Side-chain replacements in a nanobody against an iron ABC transporter ATP-binding protein

The target is an iron ABC transporter ATP-binding protein: MADVARDHIIRVSDLTVGFGERLILDKLSLDVRKGEILGFVGPSGAGKSVLMRTIIGLMPKRSGHIEVMGIDLGSADADMRRGIERRWGILFQQGALFSSLTVRQNIQFPIREYLDVSQRLLDEITFAKLSMVGLKPEAIDLYPSELSGGMIKRVGLARALALDPEIVFLDEPTAGLDPIGAANFDDLVRTLQRTLGLTVFMVTHDLDSLYTACDRIAVLGDGKVIAVGTINDMRASQHPWLKSYFHGKRGRAAAG

The starting nanobody, numbered sequentially along its chain: QVQLQESGGGLVQAGSSLRLACAATGSSVFFDLIGWYRQAPGKQRGMVAIIARYGGAIYADSVKGRFTISRDNAKNTVYLQMNSLKPEDTATYYCHAEKAPFEITSGGLYDYWGQGTQVTVSS

Here is the predicted structure of the unmutated complex.
Amino acid sequence: MADVARDHIIRVSDLTVGFGERLILDKLSLDVRKGEILGFVGPSGAGKSVLMRTIIGLMPKRSGHIEVMGIDLGSADADMRRGIERRWGILFQQGALFSSLTVRQNIQFPIREYLDVSQRLLDEITFAKLSMVGLKPEAIDLYPSELSGGMIKRVGLARALALDPEIVFLDEPTAGLDPIGAANFDDLVRTLQRTLGLTVFMVTHDLDSLYTACDRIAVLGDGKVIAVGTINDMRASQHPWLKSYFHGKRGRAAAG
Amino acid sequence: QVQLQESGGGLVQAGSSLRLACAATGSSVFFDLIGWYRQAPGKQRGMVAIIARYGGAIYADSVKGRFTISRDNAKNTVYLQMNSLKPEDTATYYCHAEKAPFEITSGGLYDYWGQGTQVTVSS
Repeated sequence: MADVARDHIIRVSDLTVGFGERLILDKLSLDVRKGEILGFVGPSGAGKSVLMRTIIGLMPKRSGHIEVMGIDLGSADADMRRGIERRWGILFQQGALFSSLTVRQNIQFPIREYLDVSQRLLDEITFAKLSMVGLKPEAIDLYPSELSGGMIKRVGLARALALDPEIVFLDEPTAGLDPIGAANFDDLVRTLQRTLGLTVFMVTHDLDSLYTACDRIAVLGDGKVIAVGTINDMRASQHPWLKSYFHGKRGRAAAG
Repeated sequence: QVQLQESGGGLVQAGSSLRLACAATGSSVFFDLIGWYRQAPGKQRGMVAIIARYGGAIYADSVKGRFTISRDNAKNTVYLQMNSLKPEDTATYYCHAEKAPFEITSGGLYDYWGQGTQVTVSS
């Protein structure tokens, strides 16, 4: 008998985040199952990135509980938190590459922070990660200013994968890409998730990504998760925002 | 307002040592990446050494084994110990810092430069 309730890798319970009297998240609960791609969507300005930033420790919570890989982050000491951080990767919005570092150096950055390995091994890992994200080895010595938007996202993903993480957080990963580039990136994420057994938490408003890459979708509204389910569950919903989002002009295009 | 202030430059003989310091003031922003670049007259500005949050460091090939970068997070200061100086090390040395990746989403400038300190190595 399978224990589905014990397969979560992230659990958020009654999370409240705010600034002064303004609450952005208000007793929000959500779990992420091991090995799934969860798409997290909602209206512009609804706090999608606030949830992700709070989970990874970049924003303080007011109250509630966040558990990652069985560890309560609120009670984790510095060594325990550092141990968890090495087991996740993050693709921040717009790639967030260090402009002063080459592709090589950006991808090697997390490795240099956690491991003491030779430059030869660093380079071999870097070429492997470039290959995994579909970039040619000739890109390795380019700076971010010499890359297309699609290449920047792929380098950011390679960096996120540098330490062979169990969880990858993706913040608007297809934003700014043309439709073909976005579709290829979504296919890449799905392939990596299946091949490496990754858990993926994806913040997005890109309907095509929801159709092609996500196992489940969680919808943010009024500071809470107002719906969770498959793309078909979202399209069947009578909630006004879900109807507008999934059945509007963009929703009809993505379904077709 | 973030300010990067370099110190420790000067004129020295070849084979001597210098220690540069870069103090970051006027900001609560943590810089994940901070380091030193140098520019000789007629040359492009090039990386010398950079250091990350937990002490991971990258060095230019021309300075490996001679220069050591370190950071004191309590003083918000980065140091470059320059040993066995050569005339080729003569340049203006600039401190550079980049914001942590999560702050790049602000859409504005995400890196800062100091005004530079001159290092001159005579033969």

All structures and binding outcomes here are computed predictions, not measurements.

Introduce Y54F and F102L into the starting design, our first incumbent, and predicted binding declines. The binder's Tyr54, in CDR2, hydrogen-bonds to target Glu85, while its Phe102, in CDR3, rests against target Leu58 and Phe92. The variant gives up a hydroxyl at one site and a ring at the other. No reliable pose emerges, and either loss could be responsible.

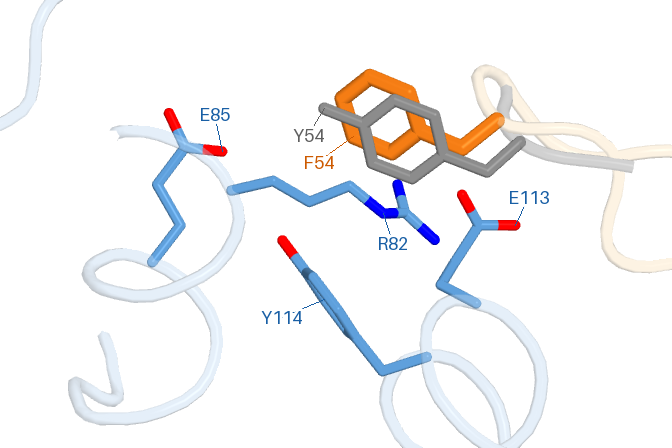
Y54F near target Arg82, Glu85, Glu113 and Tyr114, with the old side chain gray, the new one orange and target residues blue. Throughout, dashed lines are the polar contacts of just the one model drawn; the text follows the consensus of the predictions, so the two can differ.

When it comes to G56A, modeled binding gets better. Gly56 in CDR2 offers only a backbone hydrogen bond to target Glu113. Alanine keeps it and adds packing against target Phe109, Arg112 and Glu113. Filling this small space probably outweighs the contacts lost elsewhere, and the variant becomes the incumbent.

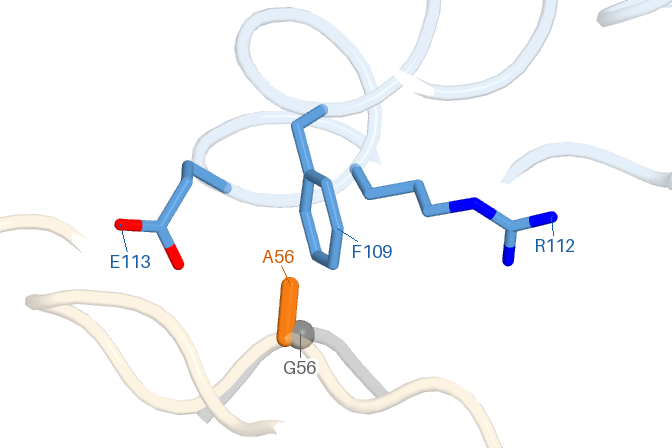
G56A with target Phe109, Arg112 and Glu113.

Per the model, Y54R probably lowers affinity. The binder's tyrosine lies against target Arg82, Glu113 and Tyr114 as well as bonding to Glu85. Arginine might seem suited to the glutamates, but it removes the ring and brings positive charge toward Arg82. With no dependable pose, that explanation remains an inference.

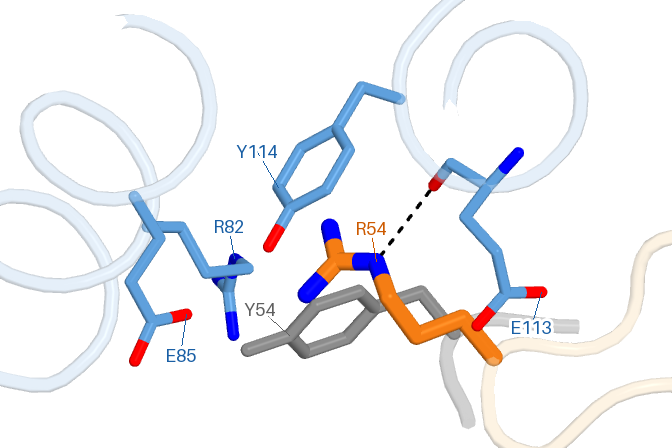
Y54R with target Arg82, Glu85, Glu113 and Tyr114.

With A100F and E103N included, the binder is expected to outbind the incumbent. In CDR3, Ala100 touches only target Phe92, whereas phenylalanine also reaches Ala96, Phe98 and Arg159. Glu103 merely grazes target Arg53, and Asn103 makes a backbone hydrogen bond to it. Broader nonpolar coverage and a better-seated loop may both help, and the pair is carried forward.

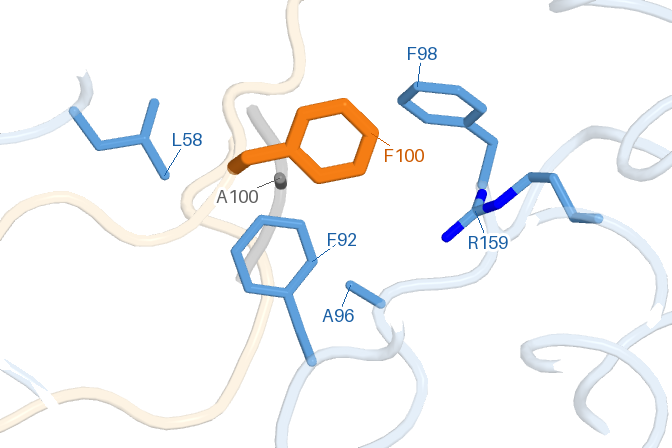
A100F with target Leu58, Phe92, Ala96, Phe98 and Arg159.

Carrying I50T and E98H, the binder is impaired in predicted binding relative to the incumbent. Its Ile50 covers target Leu101 and Phe109, but the smaller, polar threonine scarcely reaches Leu101. Its His98 still lies against target Phe98 but lacks the glutamate's hydrogen bond to the target Ser99 backbone. Both losses are plausible causes.

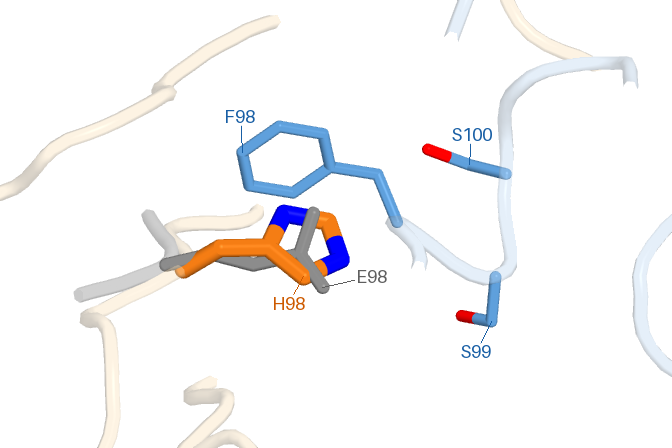
E98H with target Phe98, Ser99 and Ser100.

Introduce I58V and G107V, and what you get is a large predicted decline. The binder's Ile58 sits on target Gln105 and Phe109, and its Gly107 brushes target Gln93 and Gln94. One replacement shortens a packing side chain and the other adds bulk to CDR3, but without a trustworthy pose their effects cannot be separated.

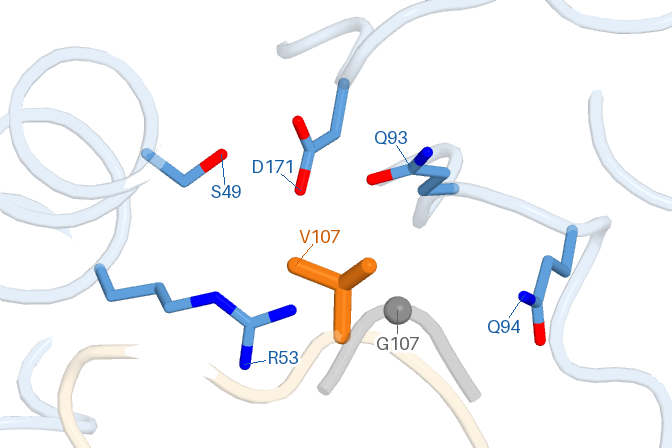
G107V with target Ser49, Arg53, Gln93, Gln94 and Asp171.

As for Y54R on the present incumbent, modeled binding gets much worse. Tyr54 still fits among target Arg82, Glu85, Glu113 and Tyr114, and arginine again yields no convincing pose. The remodeled CDR3 apparently cannot make up for losing this tyrosine.

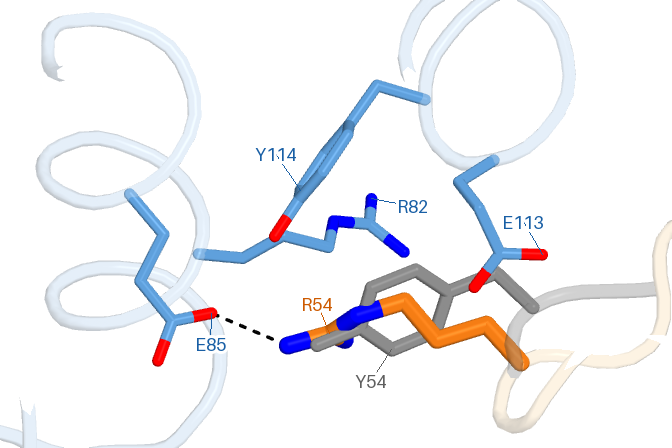
Y54R beside target Arg82, Glu85, Glu113 and Tyr114.

Per the model, A52S with P101L probably lowers affinity sharply. In CDR2, Ser52 keeps alanine's contact with target Phe109 and hydrogen-bonds to Glu113, but the backbones of binder Arg53 and Tyr54 lose their bonds to that glutamate. In CDR3, Leu101 gives up proline's contact with target Phe92. A new hydrogen bond may be a poor bargain when existing ones disappear, though neither replacement is tested alone.

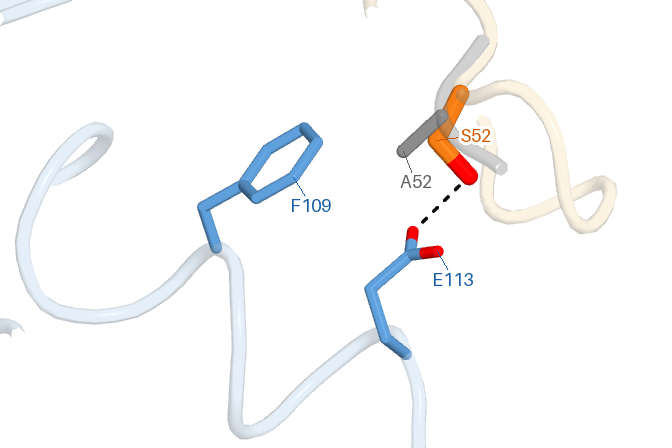
A52S with target Phe109 and Glu113.

As long as G107T is included, the binder is predicted to outperform the incumbent. Glycine hardly touches target Gln93 and Gln94, whereas threonine settles against Gln93. A small side chain with a hydroxyl plausibly suits these polar surroundings. Since threonine is close to valine in size, bulk at 107 alone is unlikely to explain the earlier I58V and G107V result. This variant becomes the incumbent.

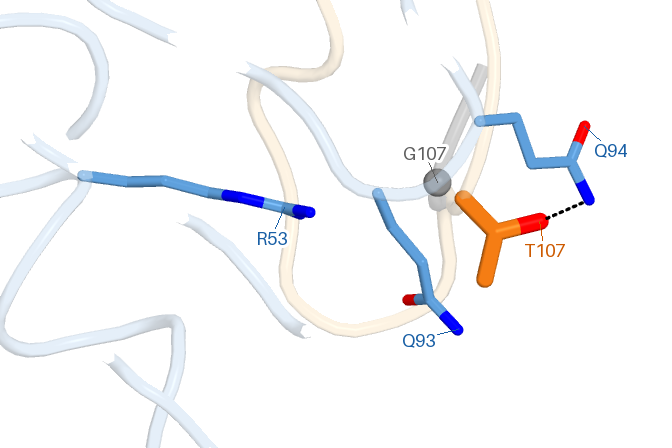
G107T with target Arg53, Gln93 and Gln94.

Carrying I104L, the binder is about unchanged in predicted binding. Ile104 in CDR3 lies against target Phe19 and Val50, and leucine keeps Phe19 while trading Val50 for Ile24. This hydrophobic patch seems to accept either shape, and the incumbent keeps isoleucine.

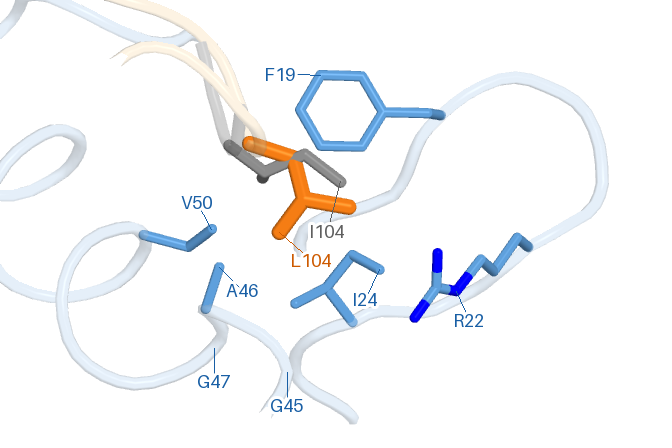
I104L with target Phe19, Arg22, Ile24, Gly45, Ala46, Gly47 and Val50.

Introduce L33F and computed binding declines. Leu33 in CDR1 nestles among target Phe98, Leu101 and Phe109. Phenylalanine loses Leu101 and the pose shifts, separating binder Asp32 from target Phe98 and breaking the hydrogen bonds from binder Glu98 to target Ser99. The ring may be the wrong shape for this space.

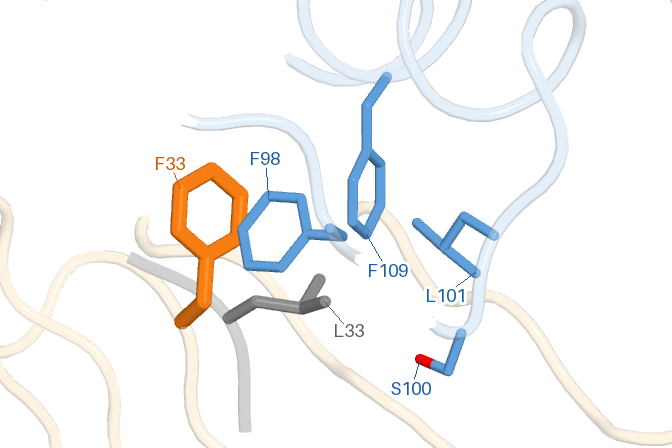
L33F with target Phe98, Ser100, Leu101 and Phe109.

When it comes to P101A and G108E, predicted binding gets better. Neither new CDR3 side chain holds a steady contact, although Pro101 had touched target Phe92 and Gly108 had skimmed Gln94. Nearby, binder Phe100 trades target Phe92 for Leu97, and binder Phe102 gains target Arg53 and Leu58, while binder Tyr37 leaves target Ser100. The benefit may come indirectly from a resettled loop. Both replacements join the incumbent.

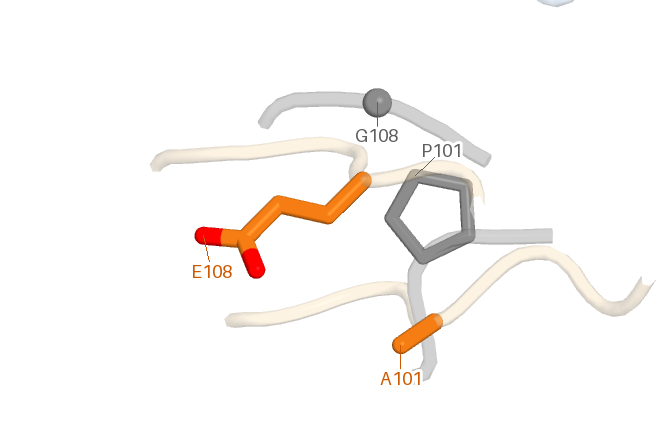
P101A and G108E, with the old binder laid onto the new pose and no target residue close enough to draw.

Per the model, A52L probably reduces affinity greatly. Leucine adds target Glu113 to alanine's contact with Phe109, but binder Ala56 and Ile58 both lose Phe109, and binder Gly55 loses its backbone bond to Glu113. The larger side chain seems to prop CDR2 away from the target helix, a cost that binder Tyr37's renewed bonding to target Ser100 does not repay.

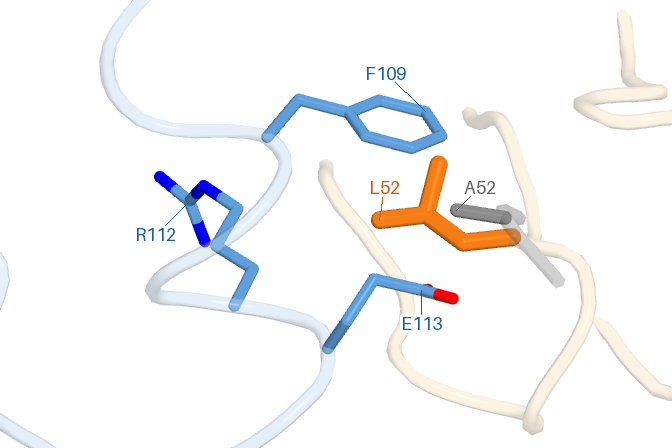
A52L with target Phe109, Arg112 and Glu113.

With Y54W and A57G included, the binder is expected to fall far short of the incumbent. Tryptophan holds none of tyrosine's contacts steadily, and Gly57 loses alanine's faint touch on target Phe109 and Arg112. The backbones of binder Arg53 and Gly55 also release target Glu113. A bulkier ring, a more flexible loop or both could be dislodging CDR2.

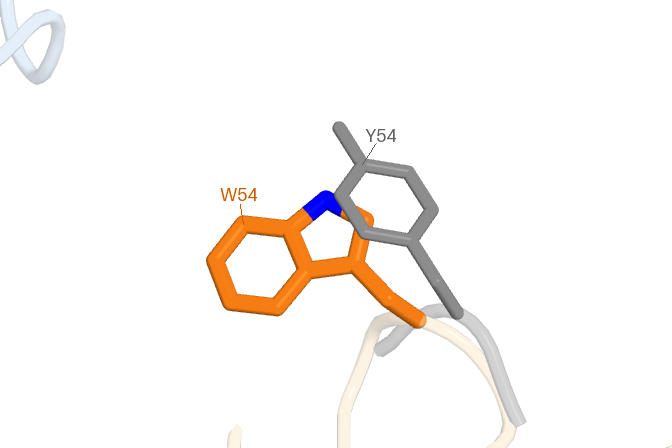
Y54W, with the old binder laid onto the new pose and no target residue close enough to draw.

Carrying L33F, the current binder is greatly impaired in modeled binding. This time phenylalanine retains leucine's partners, target Phe98, Leu101 and Phe109, and the only contact lost is between binder Ile58 and target Arg112. The contacts do not explain so large a drop, but leucine is preferred in both backgrounds.

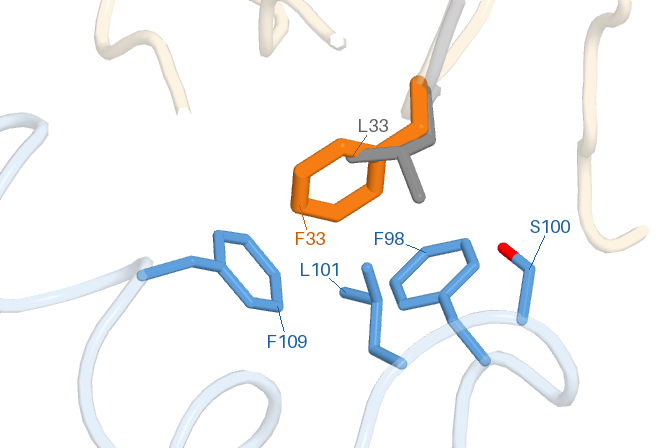
L33F beside target Phe98, Ser100, Leu101 and Phe109.

Introduce Y54R and I58E, and the prediction is a steep decline. Binder Arg54 forms a salt bridge with target Glu85 but sits close to the like-charged Arg82. Binder Glu58 forms a salt bridge with target Arg112 and a hydrogen bond to Gln105, but abandons isoleucine's contact with Phe109. Binder Leu33 also loses Phe109, and binder Arg53 and Gly55 lose their backbone bonds to Glu113. Charge pairing here seems unable to substitute for a close fit.

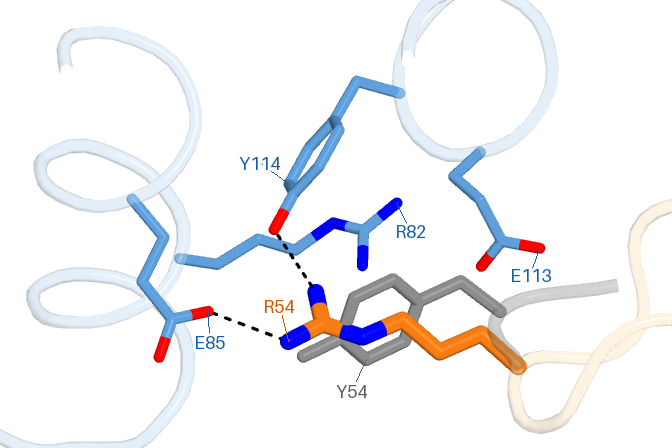
Y54R among target Arg82, Glu85, Glu113 and Tyr114.

As for I58K with S106L, computed binding gets far worse. Lysine puts positive charge where the binder's Ile58 rests on target Gln105, Phe109 and Arg112. Leucine adds bulk where its Ser106 makes a backbone hydrogen bond to target Arg53. Repulsion or crowding could be at work, but no credible pose is available to tell.

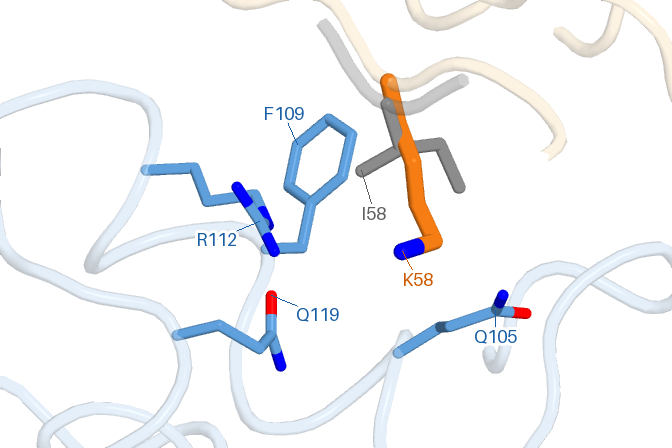
I58K with target Gln105, Phe109, Arg112 and Gln119.

The best design overall carries G56A, A100F, P101A, E103N, G107T and G108E. It is predicted to bind far better than the starting nanobody, with a confidently modeled interface.

Its sequence is: QVQLQESGGGLVQAGSSLRLACAATGSSVFFDLIGWYRQAPGKQRGMVAIIARYGAAIYADSVKGRFTISRDNAKNTVYLQMNSLKPEDTATYYCHAEKFAFNITSTELYDYWGQGTQVTVSS

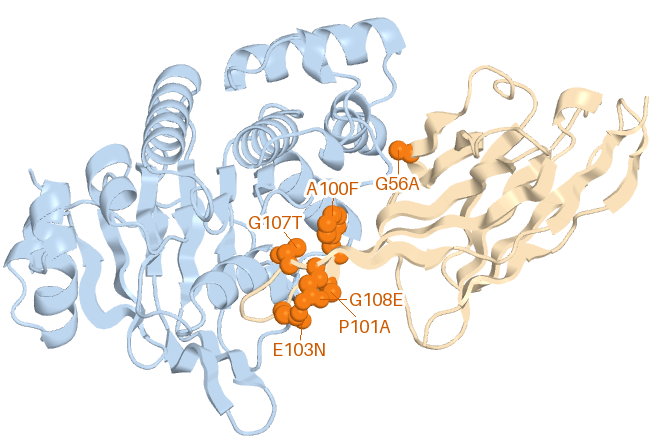
The final complex, with the target pale blue, the binder pale orange and side chains that differ from the start as orange spheres.

The predictions favor a CDR2 that lies close against target Phe109, Arg112 and Glu113, with its backbone bonded to Glu113. That means alanine at binder positions 52 and 56, and tyrosine at 54 to pack beside target Arg82 and bond to Glu85. Isoleucine appears suitable at binder position 58, although its alternatives appear only in pairs. Binder Leu33 covers target Phe98, Leu101 and Phe109, while binder Glu98 bonds to target Ser99 and Ser100.

In CDR3, the predictions favor phenylalanines at 100 and 102 over the target's nonpolar patch from Leu58 and Phe92 to Phe98, and isoleucine or leucine at 104 against target Phe19. Asn103, Ser106 and Thr107 hydrogen-bond to target Arg53, the first two through backbone bonds. Ala101 and Glu108 are favored as a pair, without steady contacts of their own. The changes to avoid are extra bulk at binder positions 33 and 52, arginine at 54, and new polar contacts that come at the expense of CDR2's backbone hold on target Glu113.